Designing a nanobody against a Methylobacterium DUF6894 protein

The target is a DUF6894 domain-containing protein from Methylobacterium.

Target sequence: MARYFFDVHEAHSSIIDHEGVDCAEVSAVSEEALRALCEIAIDNPRKYLDQKLRIIVRDPGDEVVVTASLGLSLAWHAEDADARAA

Starting nanobody, numbered sequentially along the chain: QVQLVETGGGLVQPGGSLRLSCTASGFDFDIHSMHWVRQAPGKGLEWLSGITGTGKLKFYADSVKGRFTISRDNAKNTLYLQMNSLQPDDTAVYFCAKNTFGRRPSEEAYWGQGTQVTVSS

Structure prediction before any mutation:
């Protein structure tokens, strides 16, 4: 078990994790980072259409061990239900 | 039907401490990140702290790091903010929030009514 630090970065701000969390396995580190990305994005999905959200995980030696990122894209295609004009 | 109710505010002297609570209902509390924000008189909203649904990851704005501690009790659907070493510039209405992160809350966020914290000598 080791303590890992999950820094959150957006286009114009960052939040540094000074507290950290103890993780028993390396897979737990990546799972926590991915879960946090999804939780943040679900609360404001349109914000992440034009910027990336990143979590950078550092170990106790201050070395980066995982970088996880999330970006969303949306493309309209000219067909279907919107052509069903009222 | 999302409801967030903040309590625990009050008047405190500089250097003092307060513990805020936020009781949540109307959604699955334990799978949503929760946040504390504040609004000082005549100022915009300032994000203070966030915590993931499991409570394992906690985040703090530089202005409160080391002084404030966020926590949650998922069995009680309650979010907490322990505030220590309070100073006059911490005077504000404090809100708990669902669906907000960083320094700019979205219009899709849910807010409580807020609780007043006044730090005055």
């Amino acid at each position: 078990m080791a303590r890992y630090f999950f820094d959150v970065h957006e286009a114009h701000s960052s939040i540094i994790d000074h507290e950290g969390v103890d993780c028993a396995e390396v897979s737990a580190v990546s799972e926590e980072a991915l879960r946090a990305l999804c939780e943040i994005a679900i609360d404001n999905p349109r914000k992440y259409l034009d910027q990336k959200l990143r979590i950078i995980v550092r170990d106790p030696g201050d070395e980066v061990v995982v970088t996880a990122s999330l970006g969303l894209s949306l493309a309209w295609h000219a067909e279907d239900a919107d052509a069903r004009a009222a | 039907q999302v409801q967030l109710v903040e309590t625990g505010g009050g008047l405190v002297q500089p250097g003092g401490s307060l513990r805020l609570s936020c009781t949540a209902s109307g959604f699955d509390f334990d799978i949503h990140s929760m946040h504390w924000v504040r609004q000082a008189p005549g100022k915009g909203l300032e994000w203070l702290s966030g915590i993931t649904g499991t409570g394992k990851l906690k985040f703090y704005a530089d202005s409160v790091k080391g002084r404030f501690t966020i926590s949650r009790d998922n069995a009680k659907n309650t979010l907490y903010l322990q505030m220590n070493s309070l100073q006059p510039d911490d005077t504000a209405v404090y809100f708990c929030a669902k669906n907000t992160f960083g320094r700019r809350p979205s219009e899709e966020a849910y807010w409580g009514q807020g609780t007043q914290v006044t730090v005055s000598s």

All structures and outcomes here are computed predictions, untested by experiment.

The first variant combines p.Lys56Arg in CDR2 with p.Pro105Leu in CDR3. Binder Lys56 rests against target Glu32, while Pro105 has no lasting contact with the target. The net result is improved predicted binding, and both changes are kept. Arg56 forms a salt bridge with Glu32 despite lying near target Arg35, and binder Thr52 and Thr54 gain hydrogen bonds to target Glu39. Leu105 finds no steady partner, so arginine is the likelier contributor, though neither change is tested alone.

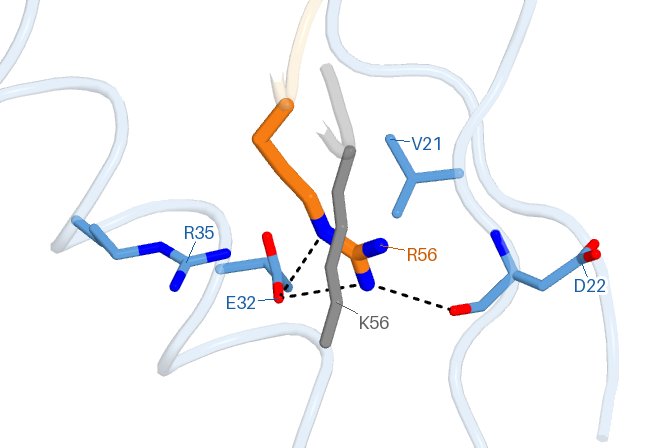
The p.Lys56Arg change, with the old side chain gray, the new one orange, and target Val21, Asp22, Glu32 and Arg35 blue. These views use one predicted model apiece and draw its polar contacts as dashes; the text follows the consensus of the predictions, so the two can differ.

The next variant pairs p.Leu57Val in CDR2 with p.Phe101Gln in CDR3. Leu57 touches target Phe6, and Phe101 lies against target Val8, Ile15 and Ile40. Against the best design so far, this variant loses heavily on predicted affinity. No reliable binding arrangement emerges. Both changes reduce nonpolar surface, which may be the cause, but their effects cannot be separated.

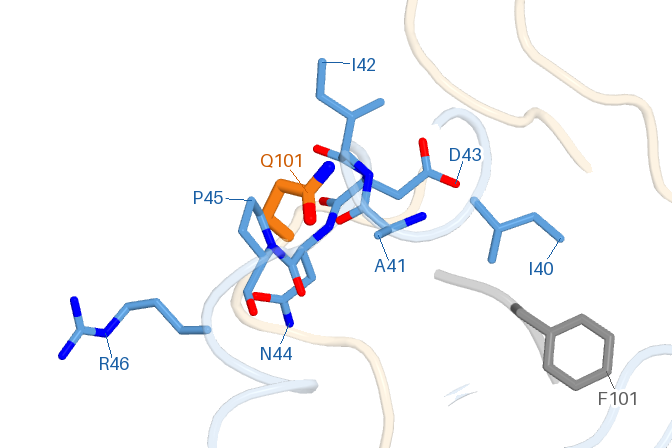
The p.Phe101Gln change laid onto the earlier design's pose, beside target Ile40 through Arg46.

In CDR2, p.Thr54Asn replaces a threonine that touches and hydrogen bonds to Glu39, a helical residue of the target. This variant is expected to bind less avidly than the best design so far. Asn54 only grazes target Glu32, Arg35 and Glu39, and binder Thr52 also loses its bond to Glu39. The longer amide probably cannot meet the carboxylate as the hydroxyl does.

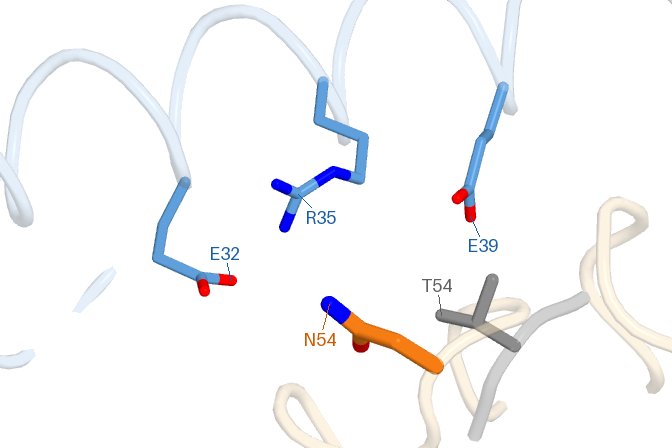
The p.Thr54Asn change near target Glu32, Arg35 and Glu39.

Two CDR2 changes follow, p.Arg56Trp and p.Phe59Tyr. Arg56 pairs with target Glu32, and Phe59 sits against target Val8, Ile15 and Asp17. Set against the best design so far, the variant shows inferior computed binding. Trp56 contacts target Val21, Cys23 and Glu32, while Tyr59 keeps the ring's contacts and adds a hydrogen bond to the backbone of target Phe6. These gains apparently fail to repay the loss of the salt bridge and of the bonds from binder Thr52 and Thr54 to target Glu39.

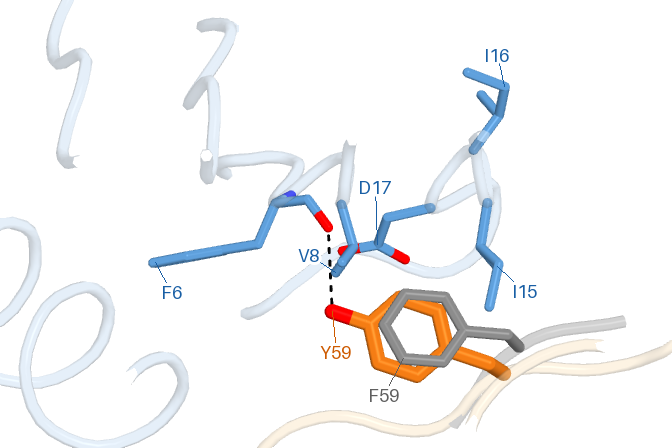
The p.Phe59Tyr change among target Phe6, Val8, Ile15 and Asp17.

Another variant joins p.His32Phe in CDR1 to p.Phe101Glu. His32 hydrogen bonds to target Asp43, while Phe101 covers target Val8, Ile15 and Ile40 and makes a backbone hydrogen bond with target Lys47. Predicted binding improves, and both changes are carried forward. Phe32 lightly brushes target Ile42 and Asp43, as Glu101 does target Asn44 and Lys47. Glutamate may benefit from the nearby positive charge, but such sparse contacts do not explain the gain.

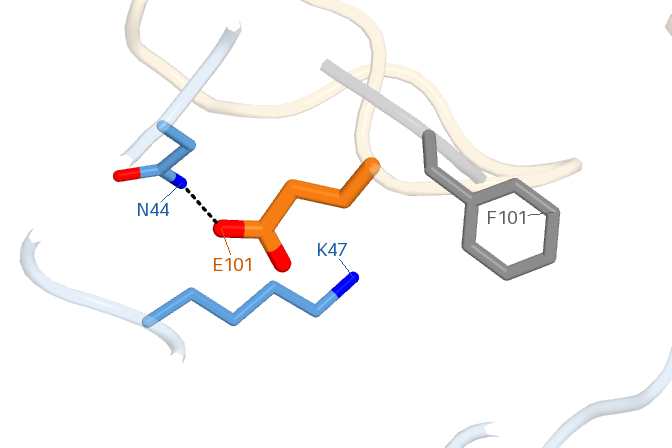
The p.Phe101Glu change near target Asn44 and Lys47, with the old binder laid onto the new pose.

The changes p.Leu57Asn and p.Lys58Ala alter neighbors in CDR2. Here Leu57 contacts target Phe6 and Ala36, and Lys58 lies along target Glu19. The bottom line is much poorer predicted binding, and the nanobody cannot be placed with confidence. Putting a polar amide against nonpolar residues is a plausible cause, although losing the lysine may also matter.

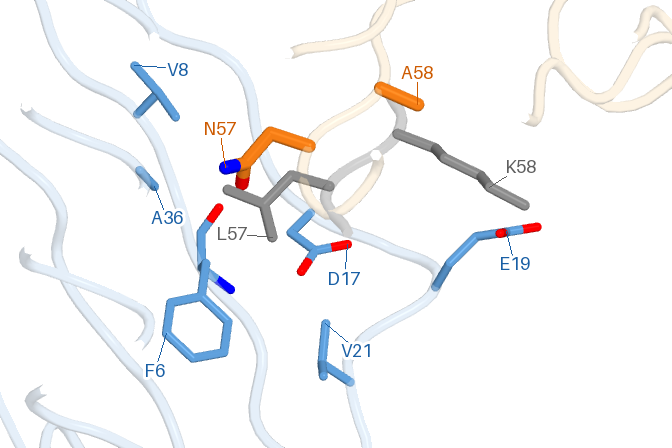
The p.Leu57Asn and p.Lys58Ala changes, with target residues including Phe6, Glu19 and Ala36.

The single change p.Lys58Pro replaces the same lysine beside target Glu19. On modelled affinity, it loses to the best design so far by a wide margin. There is no dependable structure of the complex to inspect. Proline removes the charge and restricts the backbone, so it may also displace the flanking binder residues Leu57 and Phe59.

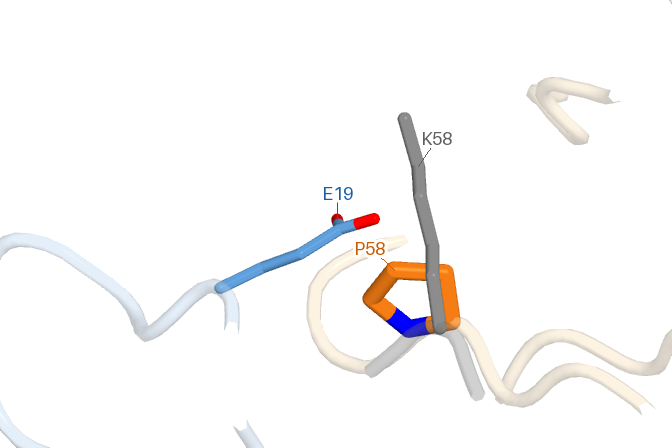
The p.Lys58Pro change beside target Glu19.

With p.Leu57Tyr, an aromatic ring replaces the leucine that meets target Phe6 and Ala36. The variant is predicted to bind far less avidly than the best design so far. No convincing complex forms in the model. Tyrosine is longer, more rigid and polar at its tip, and it probably does not fit the space that leucine fills.

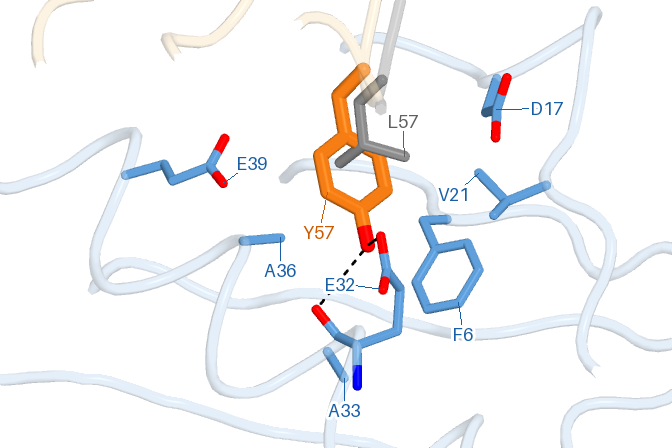
The p.Leu57Tyr change, with target residues including Phe6, Val21 and Ala36.

Next come p.Ser33Ala in CDR1 and p.Arg56Gly. Ser33 makes both backbone and side-chain hydrogen bonds with target Asp43, and Arg56 has its salt bridge to target Glu32. Compared with the best design so far, computed binding proves greatly inferior, and the binder's position becomes uncertain. Each change removes a partner for a target carboxylate, and either loss could be responsible.

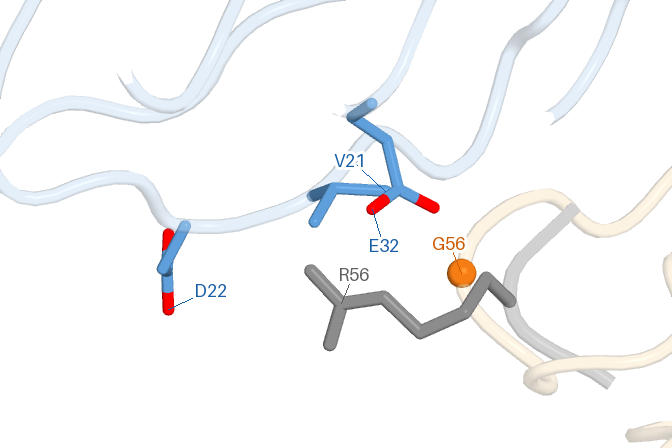
The p.Arg56Gly change near target Val21, Asp22 and Glu32.

The change p.Thr54Ser removes a methyl group from the threonine that presses against target Glu39 and bonds to it through backbone and side chain. Modelled binding improves, and this becomes the best design so far. Ser54 retains both kinds of hydrogen bond, though binder Thr52 loses its bond to Glu39. The smaller residue may position its hydroxyl more easily, but no new contact accounts for the gain.

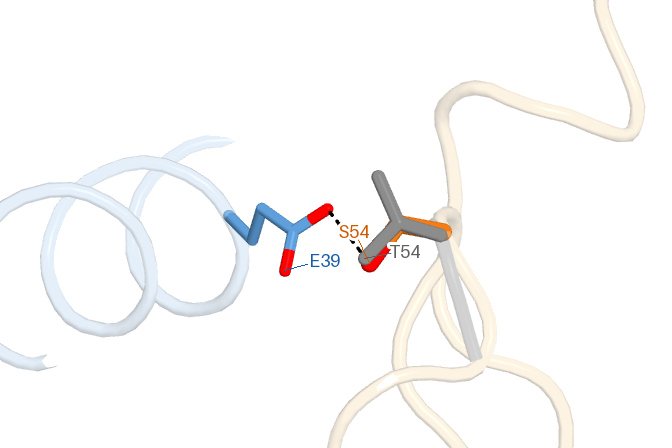
The p.Thr54Ser change beside target Glu39.

In p.Phe59Asp, a short acid replaces the ring lying over target Val8, Ile15 and Asp17. The upshot is far poorer predicted binding, with no trustworthy placement of the nanobody. Aspartate is unlikely to cover the nonpolar strand residues Val8 and Ile15, and it may be repelled by Asp17.

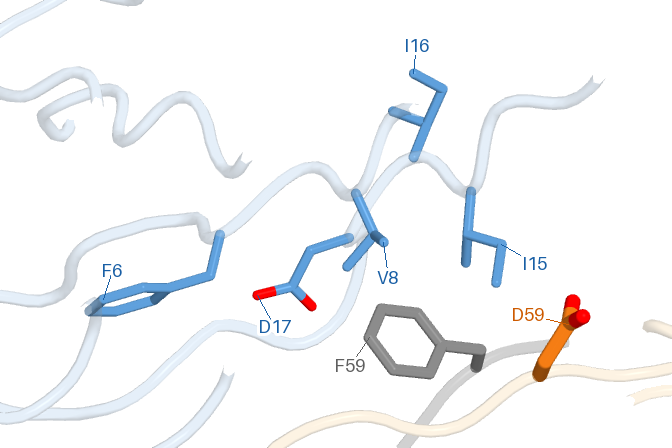
The p.Phe59Asp change among target Phe6, Val8, Ile15 and Asp17.

In CDR1, p.Ile31Glu alters the residue that leans on Ile42, in a helical part of the target. Against the best design so far, the variant loses badly on expected affinity. Glu31 makes only glancing contact with target Glu39, Ile42 and Asp43. The likely cost is twofold: a hydrophobic contact fades, and a negative charge arrives beside acidic residues.

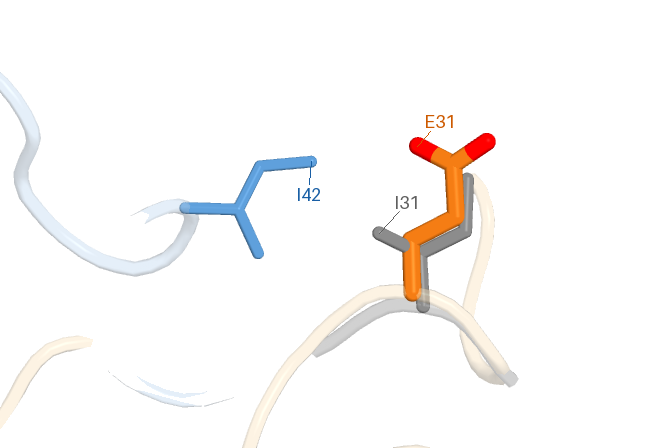
The p.Ile31Glu change beside target Ile42.

At the same position, p.Ile31Leu exchanges the isoleucine touching target Ile42 for its isomer. This variant is predicted to bind about as well as the best design so far, and isoleucine stays. Leu31 only skims target Glu39 and Ile42. Binder Thr52 regains its bond to Glu39, while binder Ser54 loses its backbone bond there and binder Lys58 loses a salt bridge it had with target Glu19. Nonpolar character seems to matter more at position 31 than exact shape.

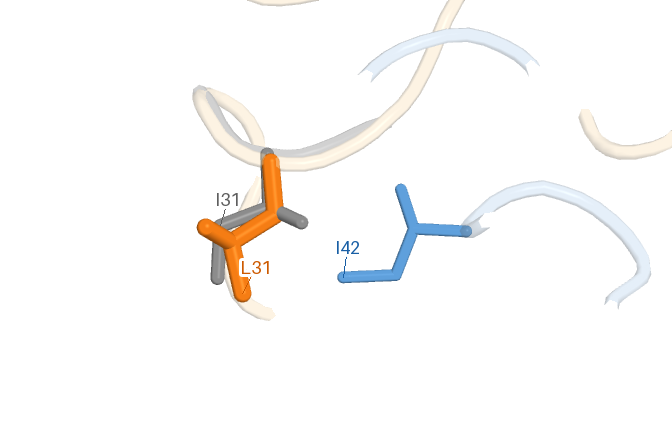
The p.Ile31Leu change beside target Ile42.

The following variant carries p.Phe32His and p.Ser54Gly. In the best design so far, Phe32 rests on target Ile42 and Asp43, and Ser54 bonds to target Glu39. Set against that design, the variant is markedly inferior in computed binding. His32 hydrogen bonds to Asp43, and Gly54 keeps only the backbone bond to Glu39. The nanobody shifts, and its framework Trp47 leaves target Ile15. Loss of the phenyl ring, the hydroxyl or both may underlie the decline.

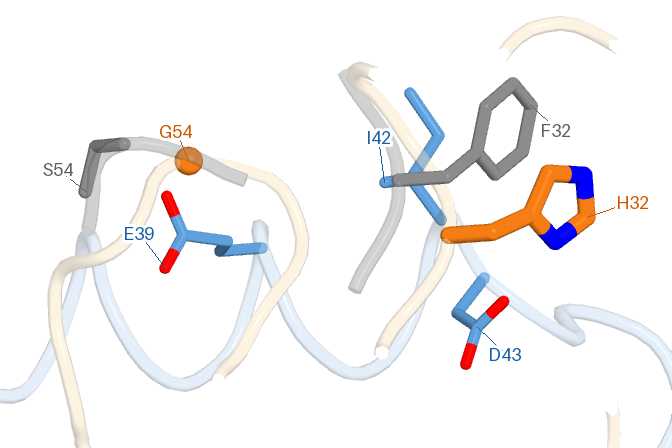
The p.Phe32His and p.Ser54Gly changes near target Glu39, Ile42 and Asp43.

The change p.Lys58Arg replaces the lysine that lies against target Glu19 and forms a salt bridge with it. Predicted binding remains comparable, so lysine is retained. Arg58 makes the same contacts, binder Tyr60 gains a hydrogen bond to Glu19, and binder Trp47 loses touch with target Ile15. Either long, positive side chain appears able to serve this acidic loop residue.

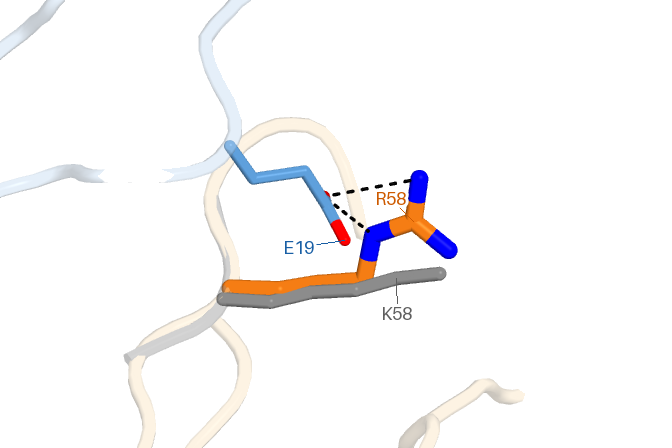
The p.Lys58Arg change beside target Glu19.

The pair p.Phe32Gln and p.Leu57Asp replaces the ring on target Ile42 and Asp43 and the leucine on target Phe6. The result is much poorer modelled binding, and no credible bound arrangement is found. Both changes put polar groups where nonpolar side chains meet the target, so each may contribute.

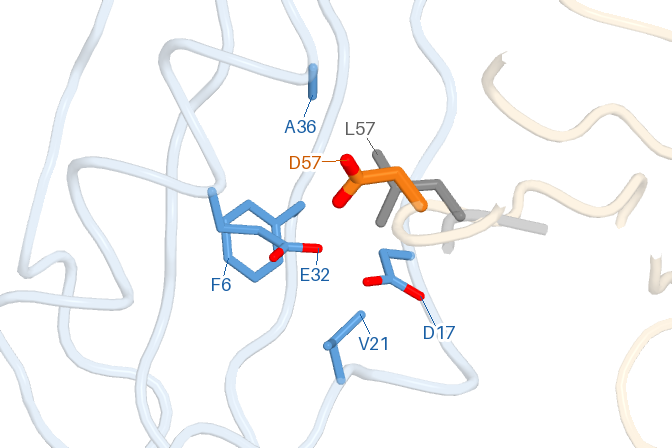
The p.Leu57Asp change among target Phe6, Asp17, Val21, Glu32 and Ala36.

Another pair is p.Phe32Tyr with p.Phe59Ile. Phe32 contacts target Ile42 and Asp43, and Phe59 spans target Val8, Ile15 and Asp17. The variant falls far behind the best design so far on predicted affinity. Of those partners, Tyr32 keeps only Ile42 and Ile59 only Ile15, from which binder Trp47 also withdraws. Isoleucine may lack the reach of a ring, but the added tyrosine hydroxyl could share the blame.

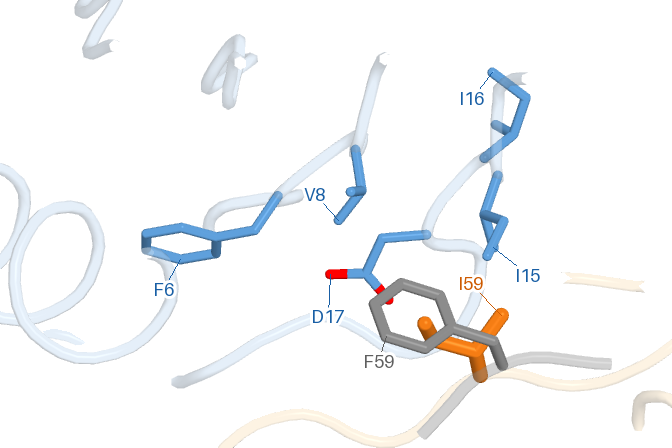
The p.Phe59Ile change among target Phe6, Val8, Ile15 and Asp17.

With p.Ser54Ala, the serine that hydrogen bonds to target Glu39 is trimmed to a methyl side chain. The variant is expected to bind less avidly than the best design so far. Ala54 scarcely reaches Glu39, and a restored bond from binder Thr52 does not compensate. Together with the asparagine result, this suggests that the position depends on a hydroxyl as well as small size.

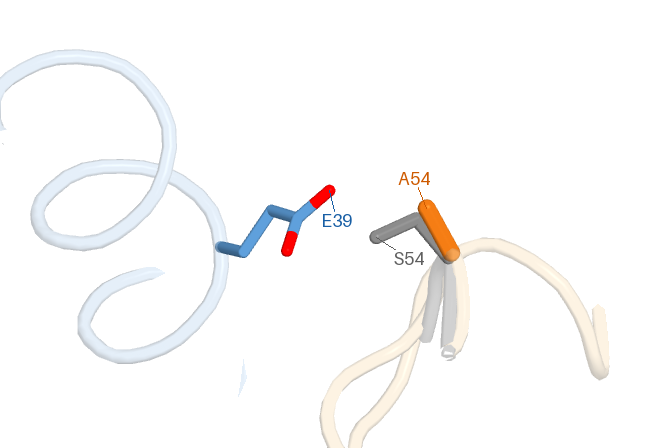
The p.Ser54Ala change beside target Glu39.

The change p.Phe32Ala removes the ring that lies against target Ile42 and Asp43. Computed binding deteriorates sharply. Ala32 has only faint contact with Asp43, and binder Lys58 loses its hold on target Glu19. Because this change is made alone, it gives the clearest evidence that the ring matters, perhaps by steadying the nanobody's overall seating.

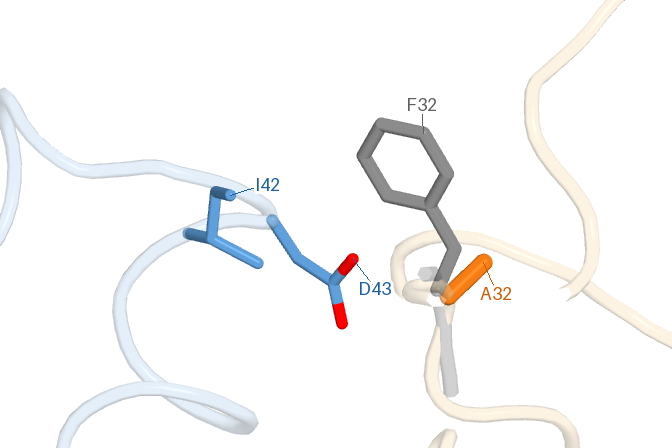
The p.Phe32Ala change near target Ile42 and Asp43.

The best design overall carries p.His32Phe, p.Thr54Ser, p.Lys56Arg, p.Phe101Glu and p.Pro105Leu. It is predicted to bind far better than the starting nanobody, with moderate confidence in the modelled interface.

Final sequence: QVQLVETGGGLVQPGGSLRLSCTASGFDFDIFSMHWVRQAPGKGLEWLSGITGSGRLKFYADSVKGRFTISRDNAKNTLYLQMNSLQPDDTAVYFCAKNTEGRRLSEEAYWGQGTQVTVSS

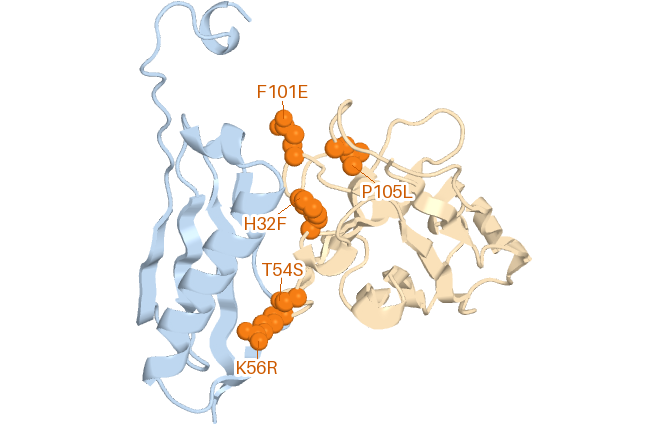
The whole final complex, with the target pale blue, the binder pale orange and side chains that differ from the start as orange spheres.

The predictions favor a binder that engages this target mainly through CDR1 and CDR2, matching its acidic residues with hydroxyls and positive charges. Binder position 54 does best with serine facing target Glu39, and lysine and arginine serve equally at position 58 opposite target Glu19. Binder Ser33 on target Asp43 and Arg56 on target Glu32 fit the same pattern, although neither is tested alone. Framework Trp47 and Lys65 add contacts with target Ile15 and His18, respectively, while the value of the CDR3 changes remains unresolved.

The target's nonpolar patches appear to want closely fitted partners: isoleucine or leucine at binder position 31 and phenylalanine at 32 near target Ile42, leucine at 57 against target Phe6, and phenylalanine at 59 over target Val8 and Ile15. The predictions argue against acids at binder positions 31 and 59, against shrinking 32 to alanine, against proline at 58, and against giving up either the leucine at 57 or the hydroxyl at 54.